# A minibinder against a HEPN domain-containing protein

Our target is a HEPN domain-containing protein from Thermofilum.

Target sequence: MAVQWSVKSVKDYVDACSETRLREQCVREAEESVGTWVYRASYSFFLSGVLGRAIQRVPPDIAWKVHEYLVVKPRSRIPFDEQLYRVLIEVFRAVEESPATPEEKLHARRLRELVETALALRSSIERE

Starting binder sequence: SLAEELFGNIVYAMTPIIRWLRARGDPERLRRALAFLRREKEKFGAMSPEQLEALRRQVKRDTQ

Modelled complex:
Amino acid sequence: MAVQWSVKSVKDYVDACSETRLREQCVREAEESVGTWVYRASYSFFLSGVLGRAIQRVPPDIAWKVHEYLVVKPRSRIPFDEQLYRVLIEVFRAVEESPATPEEKLHARRLRELVETALALRSSIERE
Amino acid sequence: SLAEELFGNIVYAMTPIIRWLRARGDPERLRRALAFLRREKEKFGAMSPEQLEALRRQVKRDTQ
Repeated sequence: MAVQWSVKSVKDYVDACSETRLREQCVREAEESVGTWVYRASYSFFLSGVLGRAIQRVPPDIAWKVHEYLVVKPRSRIPFDEQLYRVLIEVFRAVEESPATPEEKLHARRLRELVETALALRSSIERE
Repeated sequence: SLAEELFGNIVYAMTPIIRWLRARGDPERLRRALAFLRREKEKFGAMSPEQLEALRRQVKRDTQ
């Protein structure tokens, strides 16, 4: 991961970008980068066994949604997709609540907070 | 082996999903889920030790 996004760096990027460009465009660009990175991390949690252990603890209909978005219907499109982001939040929350290592849990928490921030930024634009 | 470990992780994640699909009687999604498992087994079985190790390192980078 050449660039690691954080809640702070996403907000700082959007603020700086918005000084010279439309805020909506700046938010969409940040979301695309965030989405690509967190989707890859989610699939890696799947391959590592961490996600599989985490989803044993969730209702089966949620586990199916995770599988559908990550495996059966792979998302090749990177632009904002609210359904995908809400599934990713559930993915990372399941990892945080599982017996994963402290490092994996902290990483999942950071990714979840980042996706939540991206959703909040998008919502603020759509209300306006 | 590493190939068996990676595939085993996928099987473990898929087990509750497959049970649920059988219970609700969704044969089309069940068929697709089983086809996916066959493809992944073949994929990992065809990978060289070097490819598997590179994938393992990428997975570790992406989860920590």

Every structure and binding effect we discuss is computed, and none has been measured.

## Around target F45 to G49

We begin with L6F+Y12L+R32Y+T63S. Binder L6 grazes target L47, Y12 lies against target G52, R53 and Q56, R32 brushes target V72, and T63 meets target S44 and F45.

The design ranks better and becomes the working design. F6 now rests on target L47 and Y32 on target V72, while L12 and S63 give up some contact. The new rings plausibly cover more nonpolar surface, though we cannot credit any single edit.

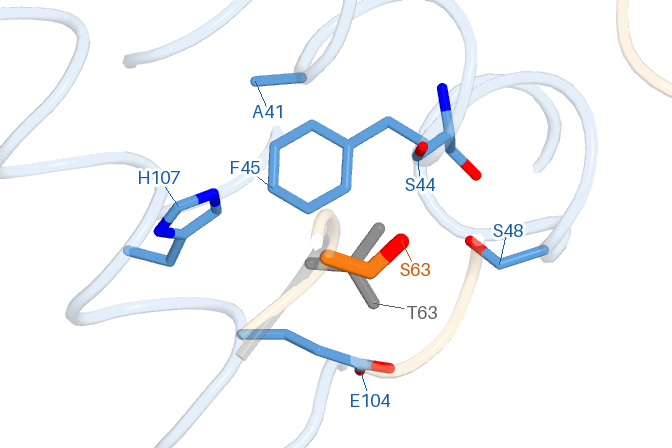
T63S near target S44, F45 and S48, with the old side chain gray, the new one orange and target residues blue. The close-ups each come from a single predicted structure, whose polar contacts are dashed; some don't hold up in repeat predictions, and the text doesn't count them.

Next comes N9H+A35R+E40Q. Binder N9 hydrogen-bonds to the backbone of target L47 and S48, A35 has no lasting contact, and E40 bonds to target Y43.

Here we get a large predicted gain, so this is our new working design. H9 extends the backbone bonding to target G49, R35 and Q40 stay clear of the target, and binder Y32 and F36 settle against target H67, with Y32 also reaching target W64. A better fit at both patches may outweigh the lost bonds to target Y43.

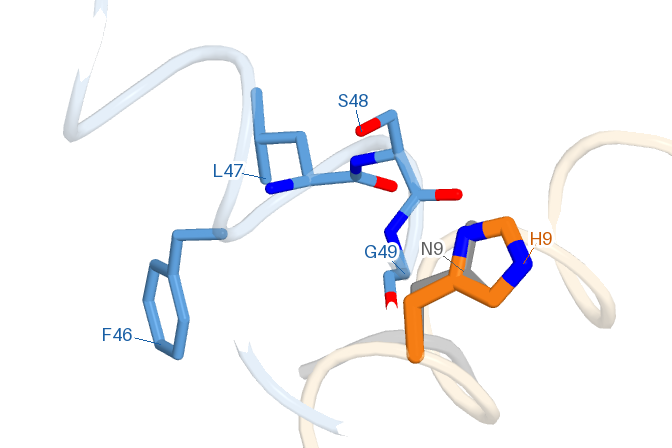
N9H beside target L47, S48 and G49.

## The surface around target W64 and H67

Now take F6Y+I17Y. Binder F6 sits on target L47, and I17 nestles among target A63, W64 and H67.

This ranks far worse. Y6 keeps its contact, but Y17 leaves target A63 and bonds to target E68, while binder R29 and Y32 come off target W64. The larger ring may crowd its neighbors.

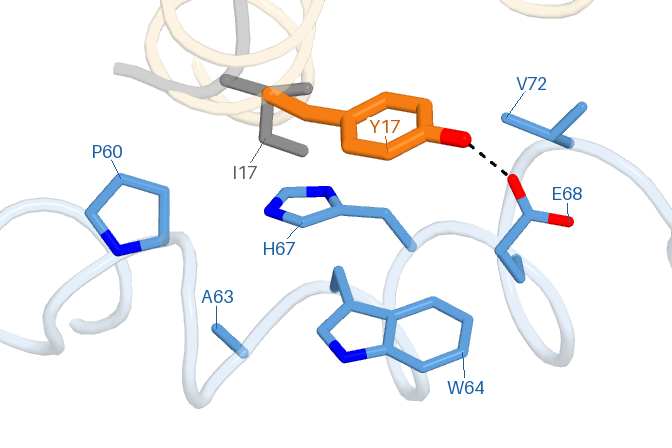
I17Y among target A63, W64, H67 and E68.

In W20H+L34E+F44L, we replace binder W20, which covers target P60, D61 and W64, along with L34, which has no steady partner, and F44, which skims target L47.

The predicted loss is large. H20 retains target P60 and W64, and neither E34 nor L44 engages the target. Binder Y32 and F36 both leave target H67, so the cost may come indirectly from a shift in the second helix.

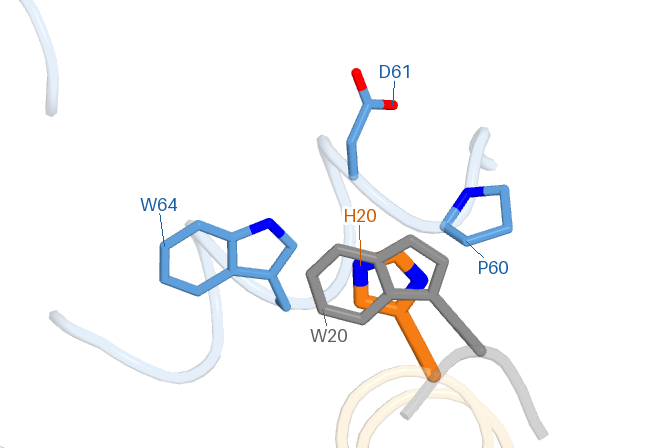
W20H beside target P60, D61 and W64.

What about Y32I+F36Y? Binder Y32 touches target W64, H67 and V72 and hydrogen-bonds to that histidine, while F36 contacts target F46, H67 and V71.

The pair ranks much worse. Y36 keeps the same partners, but I32 reaches only target V72. Isoleucine lacks tyrosine's length and hydroxyl, a likely cost, although the hydroxyl added at 36 could also be unwelcome.

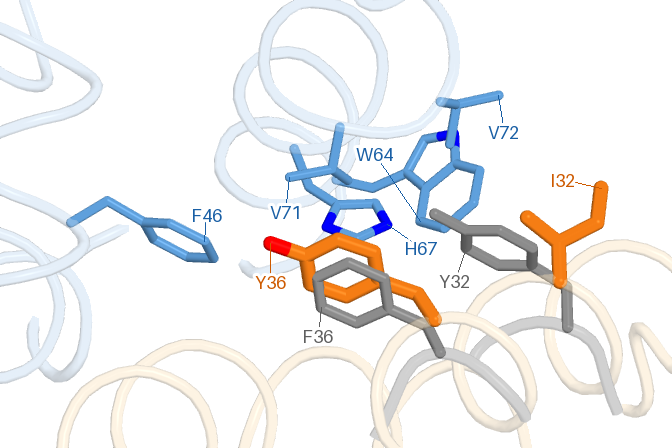
Y32I+F36Y with target F46, W64, H67, V71 and V72.

## The patch at target S44

Y32E+S63I changes the same tyrosine together with binder S63, which hydrogen-bonds to target S44 and touches target F45.

We see a large predicted loss. E32 finds no stable partner, and I63 lies against target S44, F45 and E104 without serine's hydrogen bonds. Losing both the ring and those bonds probably outweighs the added bulk.

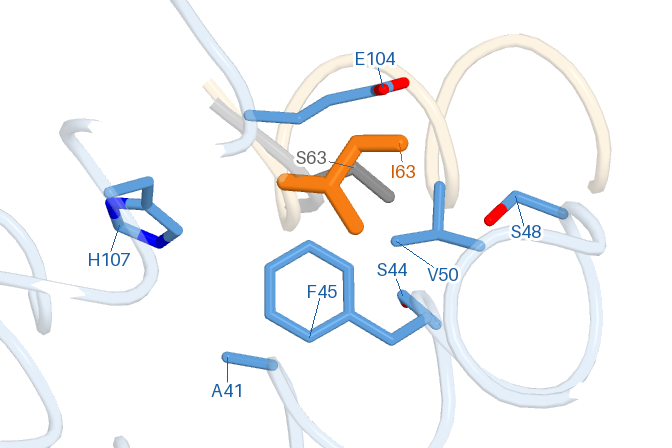
S63I near target S44, F45 and E104.

With W20H+Y32R+S63L, we alter the binder's tryptophan over target P60, its tyrosine at target H67 and its serine at target S44.

The design ranks far worse. H20 keeps tryptophan's partners, R32 forms a salt bridge with target E68, and L63 touches target S44 without bonding to it. The charge pair seems a poor exchange for what tyrosine and serine supply.

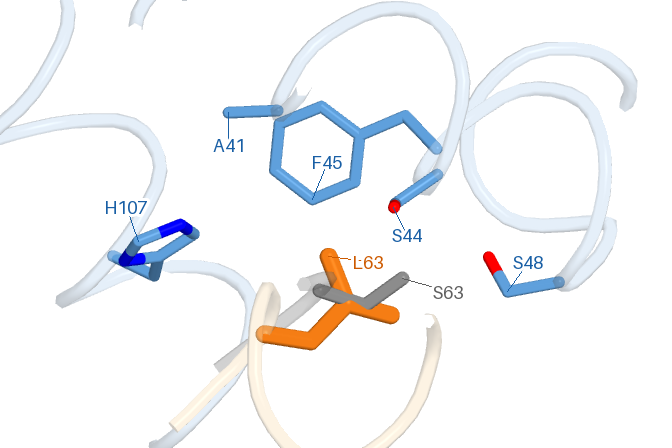
S63L near target S44, F45 and H107.

## The turn at target G49 and its neighbors

Consider H9N+W20S+Q40E+S63L. Binder H9 bonds to the target backbone from L47 to G49, W20 covers target P60, D61 and W64, Q40 is unengaged, and S63 bonds to target S44.

A large predicted loss follows. N9 bonds only to target L47, S20 retreats to target P60, and L63 loses the bonds to target S44. E40 regains target Y43, which apparently cannot offset these losses and binder Y32's departure from target W64 and H67.

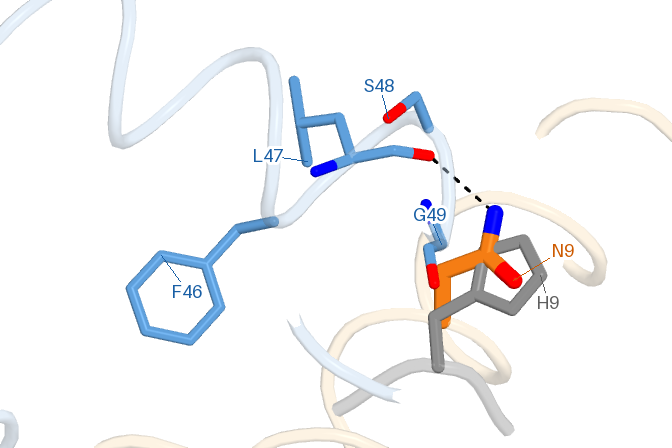
H9N with target F46, L47, S48 and G49.

Then we have H9W+M14Q+Y32F+D62R. Binder H9 holds that backbone turn, M14 and Y32 touch target H67, and D62 forms a salt bridge with target R40.

The combination ranks much worse. W9 makes no backbone bonds, and although Q14 bonds to target H67, F32 loses steady contact, hinting that tyrosine's hydroxyl matters. R62 also puts a positive charge beside target R40, where we expect repulsion.

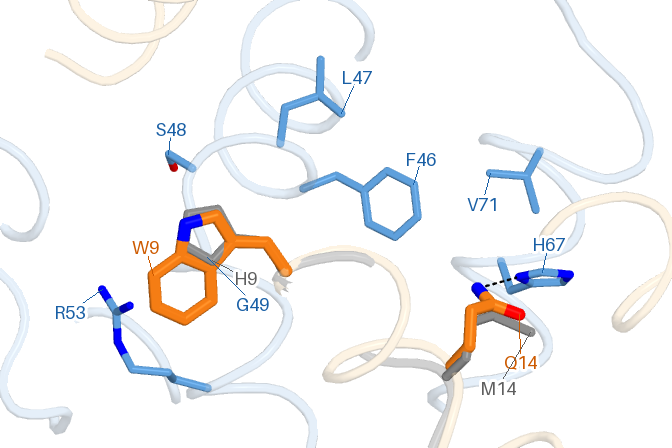
H9W+M14Q near target L47, S48, G49 and H67.

H9N+W20S+Y32R+S63L revisits the binder residues facing target G49, P60, H67 and S44, respectively.

Again the predicted loss is large. N9 misses the bond to target G49, S20 touches only target P60, R32 has no lasting partner, and L63 cannot bond as serine does. The damage may well be spread across the interface.

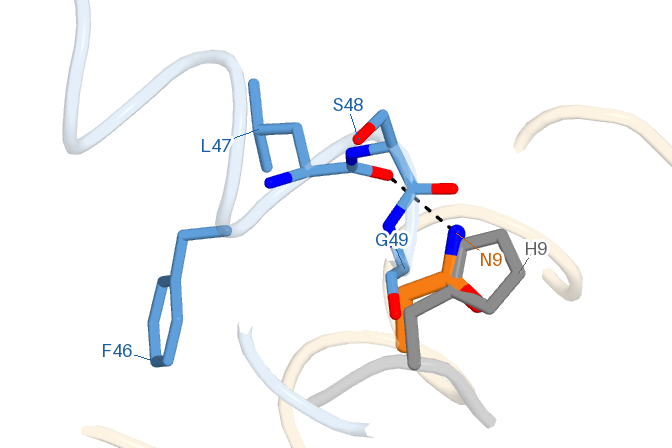
H9N at the turn formed by target L47, S48 and G49.

## Around target F46 and G52

For F36M+F44W, recall that binder F36 contacts target F46, H67 and V71, while F44 only brushes target L47.

This design ranks far worse. W44 does reach target L47, but M36 trades its old partners for target V72, and binder Y32 slips off target W64 and H67. A ring at 36 may help organize this patch.

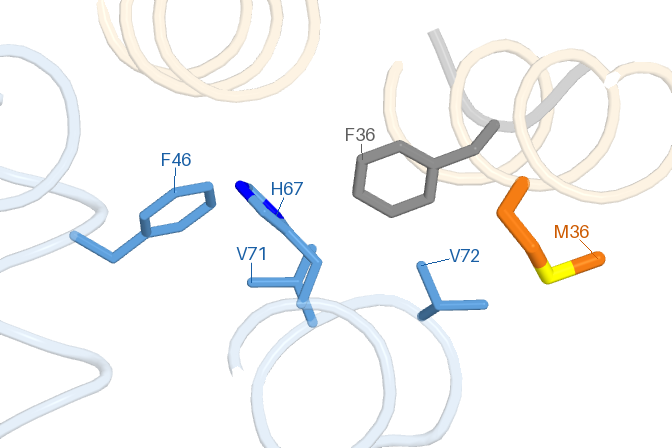
F36M among target F46, H67, V71 and V72.

H9N+L12Y restores two starting residues. Binder H9 bonds along the target turn, and L12 lies on target G52 and R53.

The result is a large predicted loss. Y12 adds contact with target Q56, but N9 drops the bond to target G49, and binder Y32 again leaves target W64 and H67. Changes here may alter how the whole binder sits.

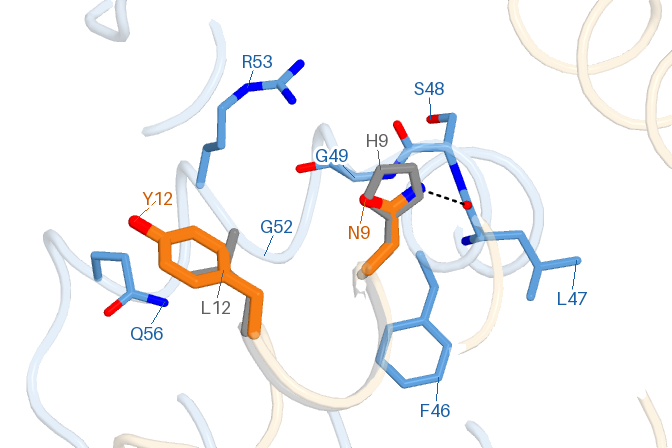
H9N+L12Y beside target L47 to G49, G52, R53 and Q56.

Now try H9N+A13Y+L55I. Alongside binder H9 at the turn, A13 touches target F46, and L55 rests on target L47.

It ranks about the same, and we keep the working design. N9 loses the bond to target G49 and I55 pulls back, but Y13 spreads across target F46, L51, G52, I55, A63 and H67, bonding to the backbone of target A63. Filling that space may compensate for the other edits.

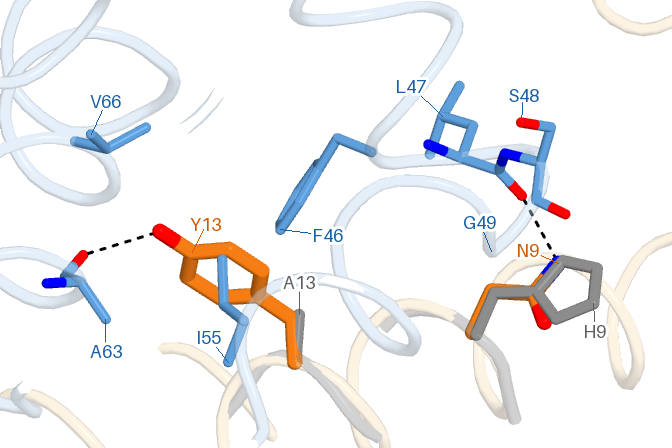
H9N+A13Y with target F46, G49, I55 and A63.

## From target P60 across to R40

Our next edits are W20H+L21A. Binder W20 spans target P60, D61 and W64, and L21 just grazes target W64.

The design ranks better and takes over as the working design. H20 touches only target P60 and A21 is unengaged, while binder P16 gains target I55 and D62 lies closer against target R40, though S63 loses bonding to target S44. Less bulk may let the helix settle. Because W20H also appears in two poorer designs, we cannot call it helpful alone.

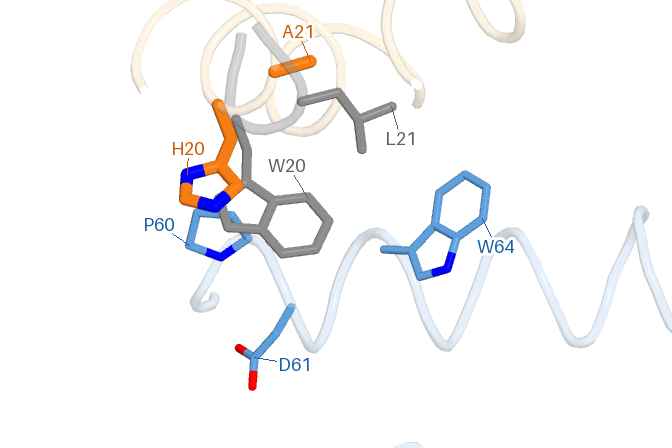
W20H+L21A near target P60, D61 and W64.

From there, we make I17F+R29K. Binder I17 fits among target A63, W64 and H67, and R29 leans on target W64.

That brings a predicted loss. F17 keeps only target W64, and K29 loses touch. As with tyrosine, a ring at 17 seems to fit poorly, and lysine lacks arginine's flat end for lying against tryptophan.

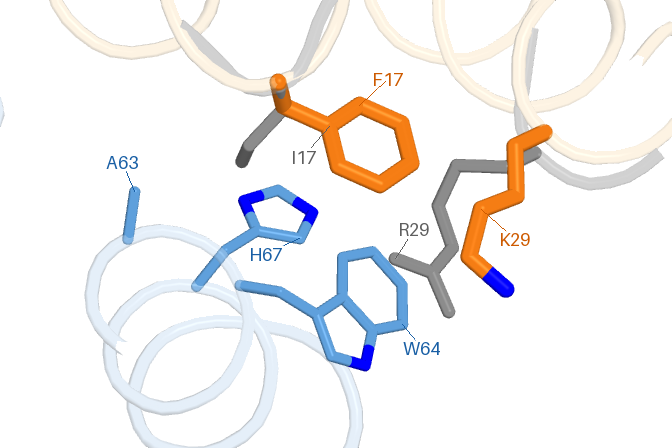
I17F+R29K around target A63, W64 and H67.

H9T+L55W+D62W changes the binder's backbone bonds at target L47 and S48, its leucine against target L47, and its salt bridge to target R40.

It ranks far worse, and the binder cannot be placed reliably. With no trustworthy contacts to read, we can only suspect the lost polar anchors or the added bulk.

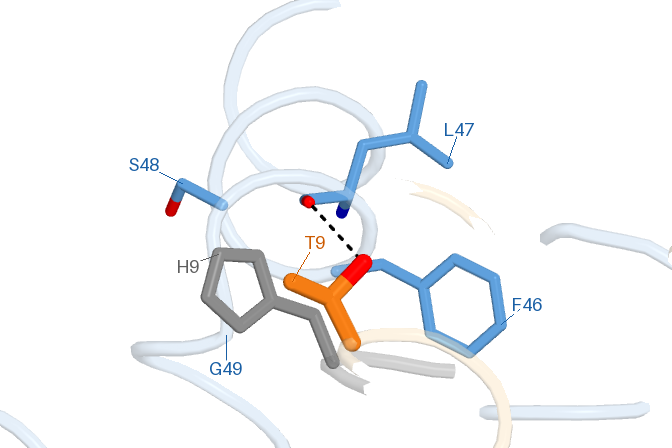
H9T with target F46, L47, S48 and G49.

Take I10L+L12I+I17V+Q58W. Binder I10 touches target F46, L12 meets target G52 and R53, I17 sits among target A63, W64 and H67, and Q58 skims target S44.

We get a large predicted loss. L10 adds target L47, V17 keeps its partners, and W58 stays peripheral. But I12 loses target R53, binder P16 leaves target I55, and binder Y32 loses target W64 and its bond to target H67. Modest shape changes may be enough to disturb the fit.

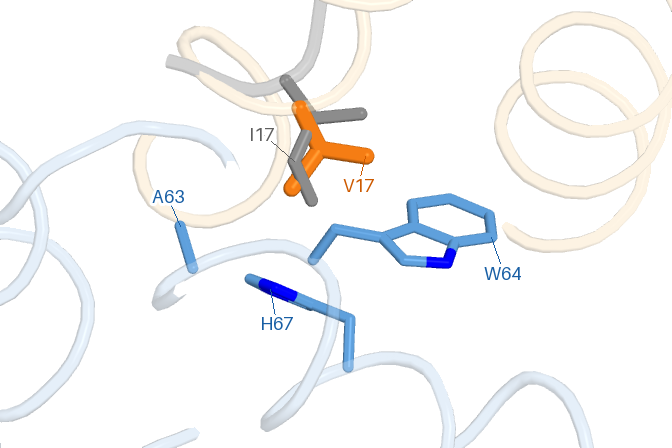
I17V among target A63, W64 and H67.

## What the target wants

The best design overall carries L6F+N9H+Y12L+W20H+L21A+R32Y+A35R+E40Q+T63S. It ranks far better than the start, with a confidently predicted interface.

Final binder sequence: SLAEEFFGHIVLAMTPIIRHARARGDPERLRYALRFLRRQKEKFGAMSPEQLEALRRQVKRDSQ

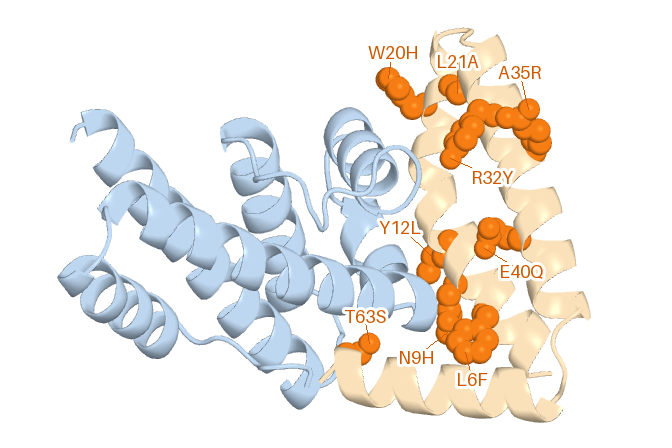
The final complex, with the target pale blue, the binder pale orange and side chains that differ from the start as orange spheres.

The predictions favor nonpolar cover over target F46 and L47, supplied by binder F6, I10, A13, F36, L55 and V59. Around target W64 and H67, they favor isoleucine at binder 17, arginine at 29 and especially tyrosine at 32, which offers both a ring and a hydrogen bond. Binder 13 appears to have room for tyrosine, while 20 and 21 can be smaller together.

On the polar side, they favor histidine at binder 9 for the backbone of target L47 and S48, an acid at 62 opposite target R40, and a small hydroxyl side chain at 63 beside target S44.

They disfavor rings at binder 17, replacing Y32 or F36, a positive charge at 62 and bulky nonpolar residues at 63. Since the edits always come in groups, each preference remains an inference.